# Tuning a minibinder against a PIN domain protein

The target is a PIN domain-containing protein from Mycobacteriales: MTAPNDQPSLYLLDNSVMSHFWNSSTIKHAIRQLAVSGSLCACTVTMDEARYSARNKADLAVVTELYGRSFRWLTAGVEVEAIVADIRSALWSIGAGRGAQTTDVQIAATAMRHNAIVVHNDTDFITIGRAVPELKQLRIRPEHPQ

The starting design is a 92-residue minibinder: SRESPEERRERAERYYEEAMERYPEILEGFLEALKTATDEEAALEIETTLNLVDAWLFKYAIFEPEEDAERLRDELKREVRERAEEVLRRRR

The predicted pose of the binder on its target:
Amino acid sequence: MTAPNDQPSLYLLDNSVMSHFWNSSTIKHAIRQLAVSGSLCACTVTMDEARYSARNKADLAVVTELYGRSFRWLTAGVEVEAIVADIRSALWSIGAGRGAQTTDVQIAATAMRHNAIVVHNDTDFITIGRAVPELKQLRIRPEHPQ
Amino acid sequence: SRESPEERRERAERYYEEAMERYPEILEGFLEALKTATDEEAALEIETTLNLVDAWLFKYAIFEPEEDAERLRDELKREVRERAEEVLRRRR
Repeated sequence: MTAPNDQPSLYLLDNSVMSHFWNSSTIKHAIRQLAVSGSLCACTVTMDEARYSARNKADLAVVTELYGRSFRWLTAGVEVEAIVADIRSALWSIGAGRGAQTTDVQIAATAMRHNAIVVHNDTDFITIGRAVPELKQLRIRPEHPQ
Repeated sequence: SRESPEERRERAERYYEEAMERYPEILEGFLEALKTATDEEAALEIETTLNLVDAWLFKYAIFEPEEDAERLRDELKREVRERAEEVLRRRR
């Protein structure tokens, strides 16, 4: 007999968290805890957002090295499109039809397809969660000097 | 089943060895690029190389105590900056 929660969790890391890994002790510690308890994941959208932020081809090589060997990949398929459409429809139903970027909806849909948790610090996922409470998510805030 | 503490430590040691094996090649290539770079290109090369150190140490930092990973990161970044300053000084 297996325990109900014995399966490892999948953590899809949004760039709003990964961009703070080396600059926030709070973020670094949280990510380390997630890596102990489950798998750190990426997808096409989070990878391409990281590539988009590169300033030159050398930066692109850095992004490629980080993502190419560091994360478990969550693949998109035809099922993700259906989930994307459902999320956008739900957002419109609560009056927030334009309340989340297209990329964030795709990230959320990919996470839902794989029963993964979106790890983020981006209010778009909070807005998606208001429309789609089934979205598993974990918001991690960097420390702020006061 | 989940990875044991011993297996986790062995994985961290493997990542450390991988990073330290590749770092000299990265540093050498970077310093060669600086010899002929414009001031603007040199600034970008330095920033990119510092970010590459972060990328190489990411897996190590996941599995080792935070203090050890931060110390190694700072040491390698300090070397990159010191070696870059030396190259730029010589070509001026």

The site is mostly helical, with a hydrophobic patch formed by target Met18, Phe21, Trp22, Val62, Leu66 and Phe71. Charged target residues flank it, including Lys28, Arg32, Arg55, Glu65 and Arg69. The binder lays its second helix across the patch, with further contacts from helices 1 and 3. All structures and binding outcomes here are computational estimates, and none has been measured.

## 1. A55E

A55E is predicted to impair binding, so the starting design remains the current lead. Binder Ala55, in helix 2, rests against target Leu66. Glutamate probably brings too much bulk and charge to that nonpolar contact, although the variant cannot be placed reliably on the target.

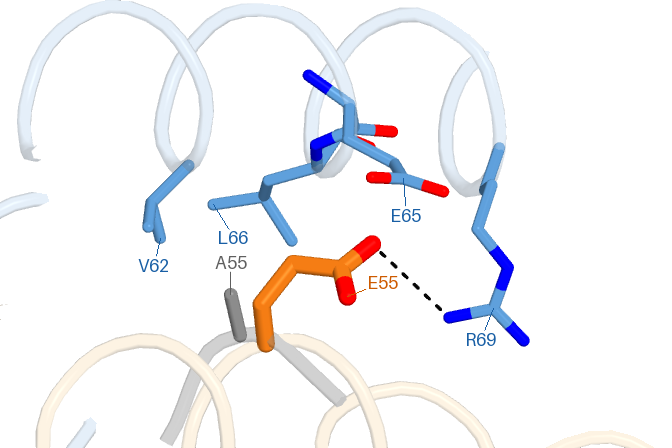
A55E near target Val62, Glu65, Leu66 and Arg69, with the old side chain in gray, the new one in orange and target residues in blue. Throughout, dashed lines are the polar contacts of just the one model drawn; a bond that most other predictions lack is treated as absent in the text.

## 2. R8V

R8V is predicted to improve binding and becomes the current lead. Binder Arg8, in helix 1, sits near target Arg32, while valine makes no consistent target contact in this variant. The likely benefit is relief of the repulsion between two positive charges.

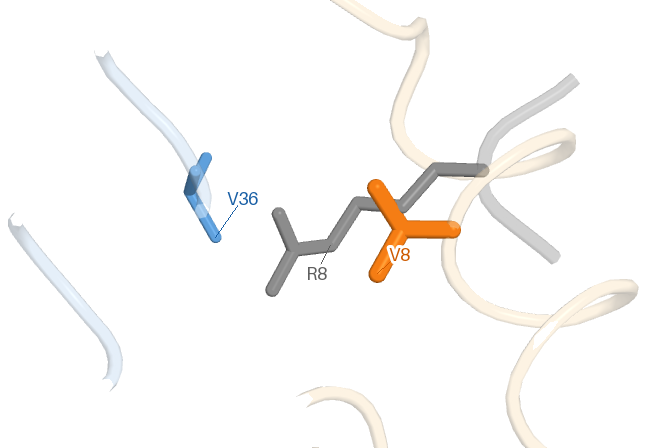
R8V beside target Val36.

## 3. N51D

N51D is predicted to be neutral and is not kept. In helix 2, binder Asn51 hydrogen-bonds to target Asp59. Aspartate instead forms a salt bridge with target Arg55 but puts a negative charge near Asp59, so attraction and repulsion may cancel.

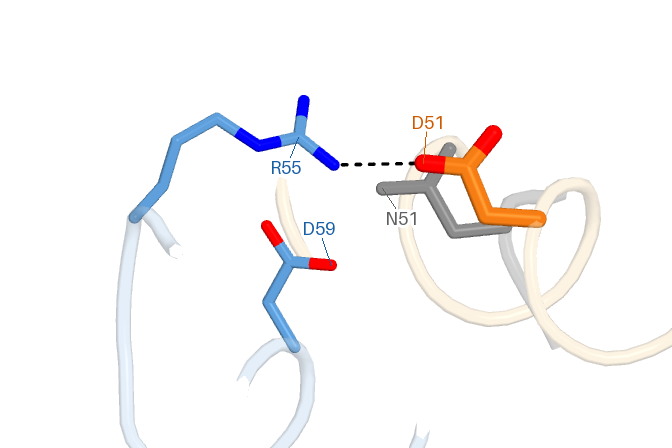
N51D with target Arg55 and Asp59.

## 4. F58M

F58M is computed to be strongly unfavorable, and phenylalanine stays. Binder Phe58 reaches from helix 2 into a pocket lined by target Met18, Phe21, Leu66, Ser70 and Phe71. The methionine variant has no trustworthy binding arrangement, which suggests that a flexible hydrophobic chain cannot stand in for the broad, rigid ring.

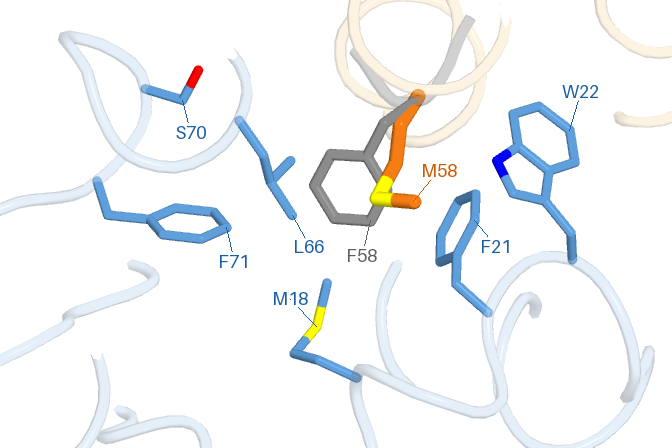
F58M among target Met18, Phe21, Trp22, Leu66, Ser70 and Phe71.

## 5. E66L

E66L is predicted to be deleterious and is dropped. Binder Glu66, in helix 3, only grazes target Lys28 in the current lead, and the variant's placement is uncertain, so contacts explain little. An acid may simply suit this positively charged edge better than leucine does.

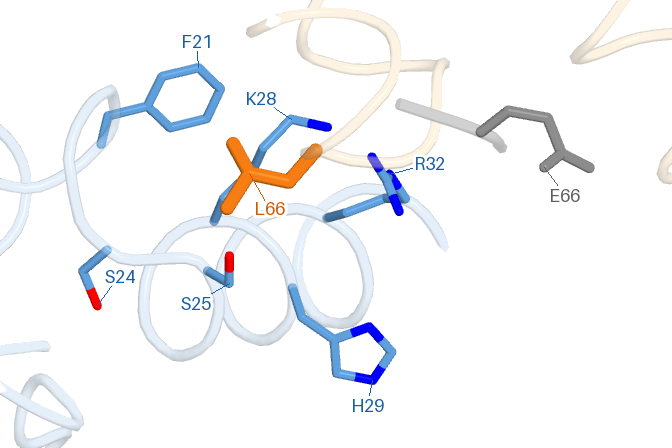
E66L superimposed on the earlier design's pose, near target Ser25, Lys28, His29 and Arg32.

## 6. I62V

I62V is computed to be favorable and joins R8V in the current lead. Late in binder helix 2, both side chains lie against target Phe21. Valine keeps the branched, nonpolar shape with one carbon fewer and may fit more comfortably, but the unchanged contact does not establish why.

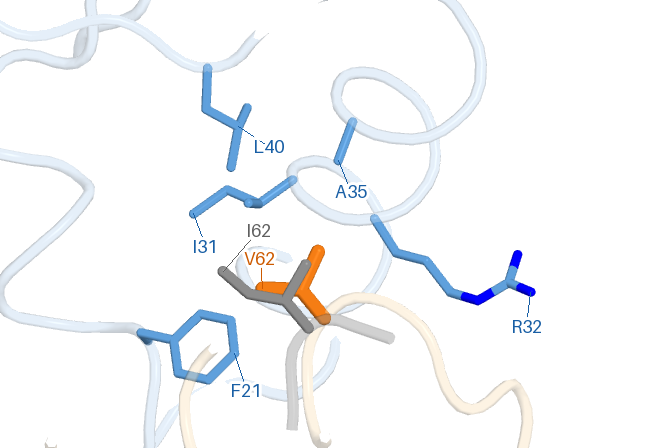
I62V with target Phe21, Ile31, Arg32, Ala35 and Leu40.

## 7. E64M

E64M is predicted to impair binding, leaving the current lead unchanged. Binder Glu64, in the loop after helix 2, forms a salt bridge with target Lys28. With methionine, the backbone hydrogen-bonds to target Arg32, and binder Glu66 takes over the pairing with Lys28. A long nonpolar chain may be a poor match for these charged surroundings.

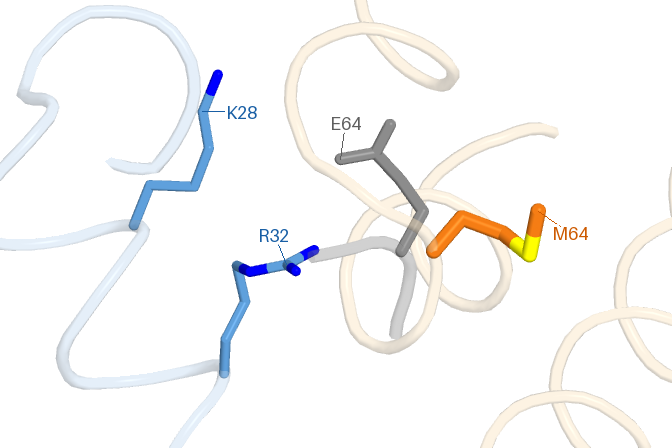
E64M near target Lys28 and Arg32.

## 8. E64A

At the same position, E64A is predicted to be beneficial and is carried forward. Alanine also trades the salt bridge to target Lys28 for a backbone hydrogen bond to target Arg32. Since methionine makes the same trade, small size is the likelier advantage, perhaps letting the loop settle.

Elsewhere, binder Glu3 gains a backbone hydrogen bond with target Val36, and binder Asn51 and Ala55 meet target Val62 and Glu65, respectively. Binder Leu57 loses contact with target Trp22.

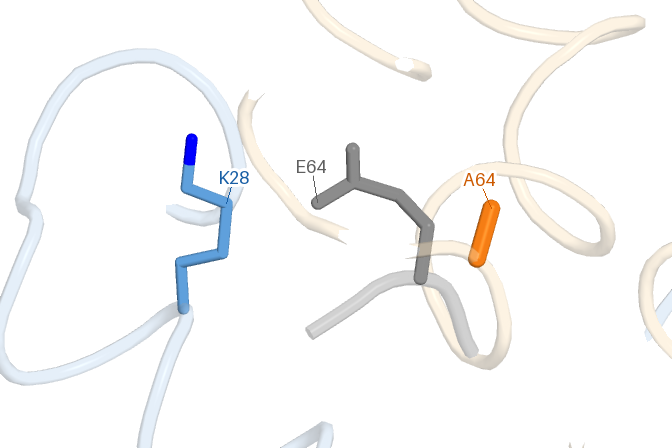
E64A beside target Lys28.

## 9. T48Q

T48Q is computed to be unfavorable and is set aside. Binder Thr48, in helix 2, sits against target Ala58, as does glutamine. The contacts offer no clear cause, though a longer, more flexible polar chain may cost more to hold in place.

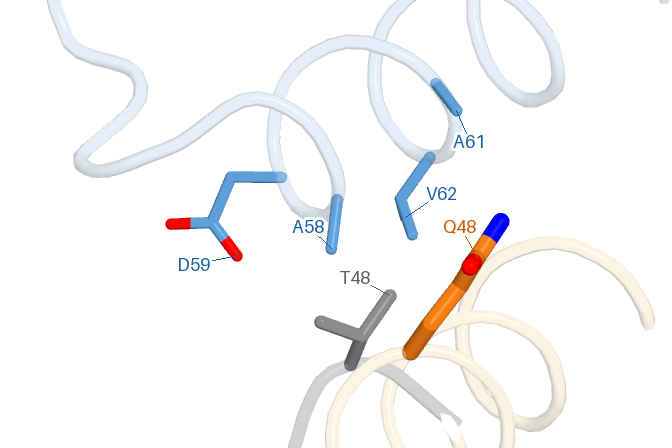
T48Q with target Ala58, Asp59, Ala61 and Val62.

## 10. E66N

E66N is predicted to impair binding, so glutamate remains. In the current lead, binder Glu66 both touches target Lys28 and forms a salt bridge with it. Asparagine merely brushes target Lys28 and Arg32. Together with the leucine variant, this points to the negative charge as the useful feature, since polarity alone does not replace it.

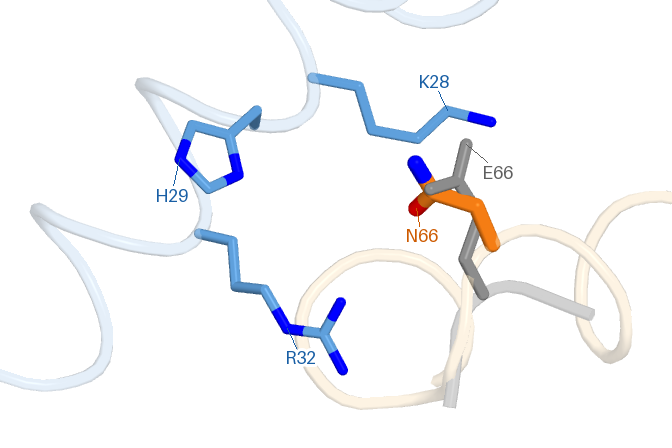
E66N near target Lys28, His29 and Arg32.

## 11. A61L

A61L is predicted to be deleterious and is not adopted. Binder Ala61, in helix 2, nestles against target Phe21 and Trp22. Leucine keeps Phe21 and the backbone hydrogen bond to target Arg32 but loses Trp22, and binder Glu66 parts from target Lys28. The extra bulk probably shifts this end of the interface.

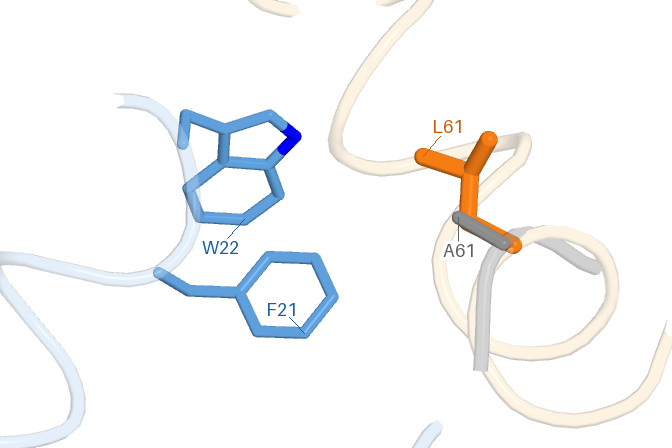
A61L beside target Phe21 and Trp22.

## 12. R73F

R73F is predicted to impair binding severely and is discarded. Binder Arg73 extends from helix 3 to lie against target Trp22, which phenylalanine hardly reaches. The backbone hydrogen bond to target Arg32 also moves from binder Ala61 to Phe63. Arginine's length, and possibly a cation–π attraction to the indole ring, may be what matters.

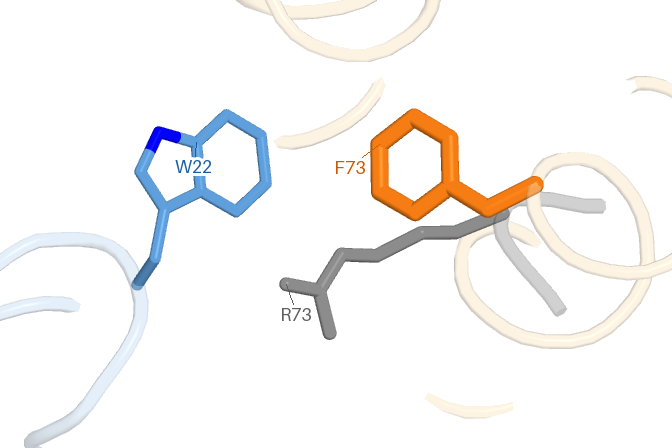
R73F with target Trp22.

## 13. W56V

W56V is predicted to improve binding greatly and enters the current lead. Binder Trp56, in helix 2, contacts target Glu65, and valine preserves that contact while binder Arg22 gains packing against the same glutamate. Removing the bulky ring may let the helices sit closer, though this modest contact change does not fully explain so large an effect.

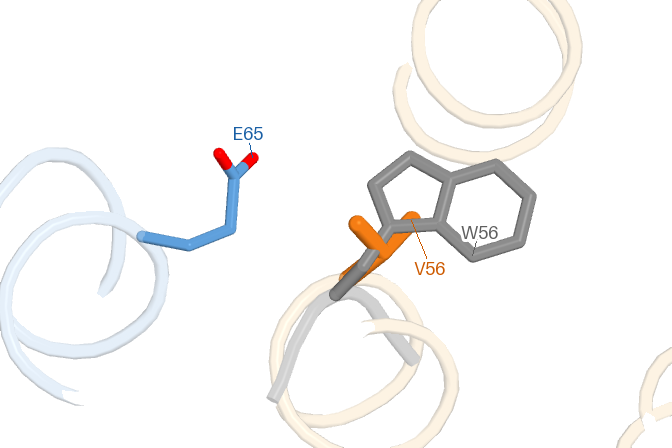
W56V beside target Glu65.

## 14. R2P

R2P is computed to leave binding about the same and is not retained. Binder Arg2 lies in the N-terminal loop and only skims target Val36 and Ser37. Proline does likewise, so there seems to be little interaction to lose.

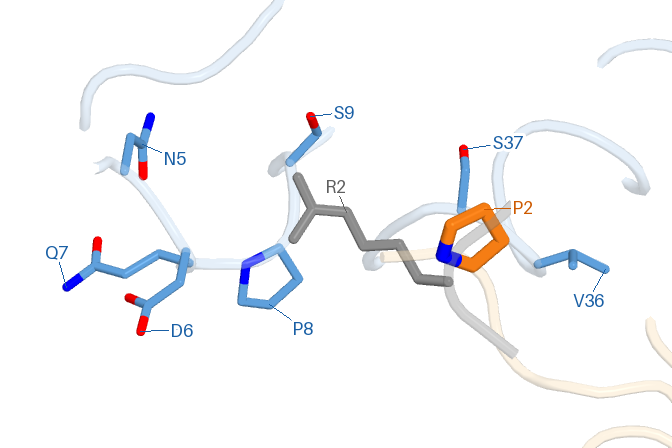
R2P near target Val36, Ser37 and the stretch from Asn5 to Ser9.

## 15. D54L

D54L is computed to be highly unfavorable, so aspartate stays. Both side chains contact target Trp22 from binder helix 2, while binder Arg22 loses its packing against target Glu65 in the variant. That hardly accounts for the size of the penalty. Aspartate's compactness or charge may help organize the side chains around Trp22.

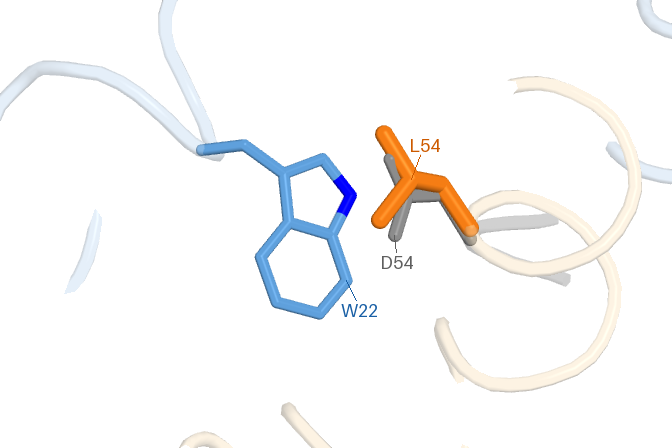
D54L with target Trp22.

## 16. F63L

F63L is predicted to be neutral, and the current lead stands. Binder Phe63, at the end of helix 2, touches target Ala35. With leucine, its backbone hydrogen-bonds to target Arg32 in place of binder Ala61 and Val62, and Val62 gains contact with target Ile31. The gains and losses appear to balance.

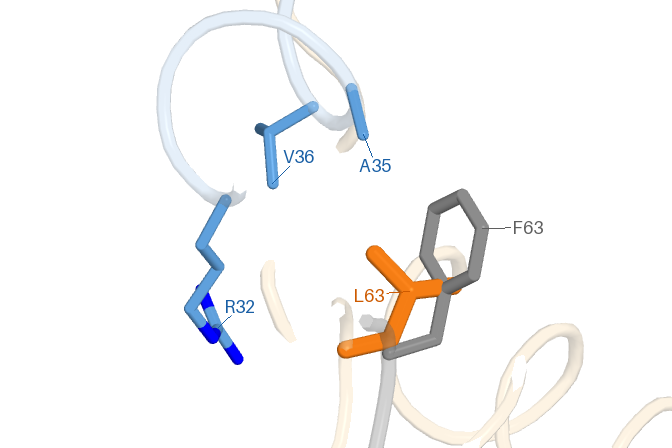
F63L near target Arg32, Ala35 and Val36.

## 17. R2T

R2T makes no appreciable difference to predicted binding and is left out. Like arginine and proline at this binder position, threonine has only glancing contact with target Val36 and Ser37, consistent with a tolerant spot at the periphery.

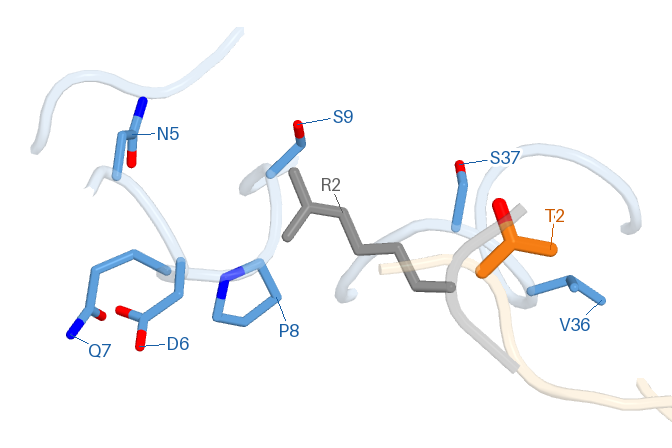
R2T with target Val36, Ser37 and the stretch from Asn5 to Ser9.

## 18. K59P

K59P is predicted to be neutral and is not carried forward. Binder Lys59, in helix 2, rests on target Arg69 and Ser70 and hydrogen-bonds to the Arg69 backbone. Proline keeps only the Ser70 contact. The contacts do not explain this tolerance, which deserves caution because proline usually disrupts helices.

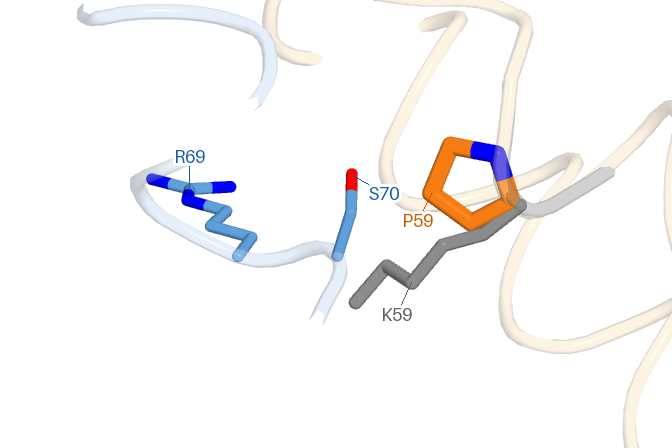
K59P beside target Arg69 and Ser70.

## The resulting design

The best design overall carries R8V, W56V, I62V and E64A: SRESPEEVRERAERYYEEAMERYPEILEGFLEALKTATDEEAALEIETTLNLVDAVLFKYAVFAPEEDAERLRDELKREVRERAEEVLRRRR

It is predicted to bind far better than the starting design, and its interface is modelled with confidence.

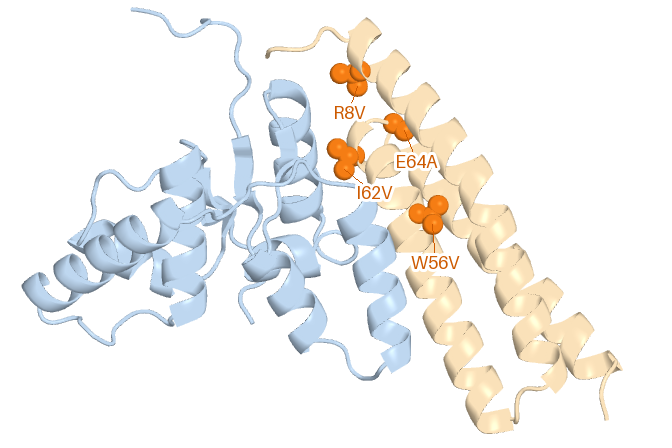
The final complex, with the target in pale blue, the binder in pale orange and side chains that differ from the start as orange spheres.

## What this target wants

The predictions favor a helix that anchors an aromatic ring, binder Phe58, in the pocket around target Met18, Phe21, Leu66 and Phe71. Around that anchor they favor compact binder side chains: alanine at 55, 61 and 64, valine at 56 and 62, and threonine at 48. At each of these positions, the larger alternatives examined are computed to bind less well.

Toward the rim, the predictions favor an acid at binder position 66 facing target Lys28, and an uncharged residue at binder position 8, where arginine sits near target Arg32. Beside target Trp22, binder Asp54 and Arg73 are strongly preferred to the hydrophobic replacements tried. Binder positions 2, 51, 59 and 63 tolerate the substitutions examined, without predicted gain.

The changes to avoid, by these predictions, are removing the aromatic anchor, crowding its small neighbors, placing a charge against target Leu66, and swapping binder Asp54, Glu66 or Arg73 for hydrophobic residues.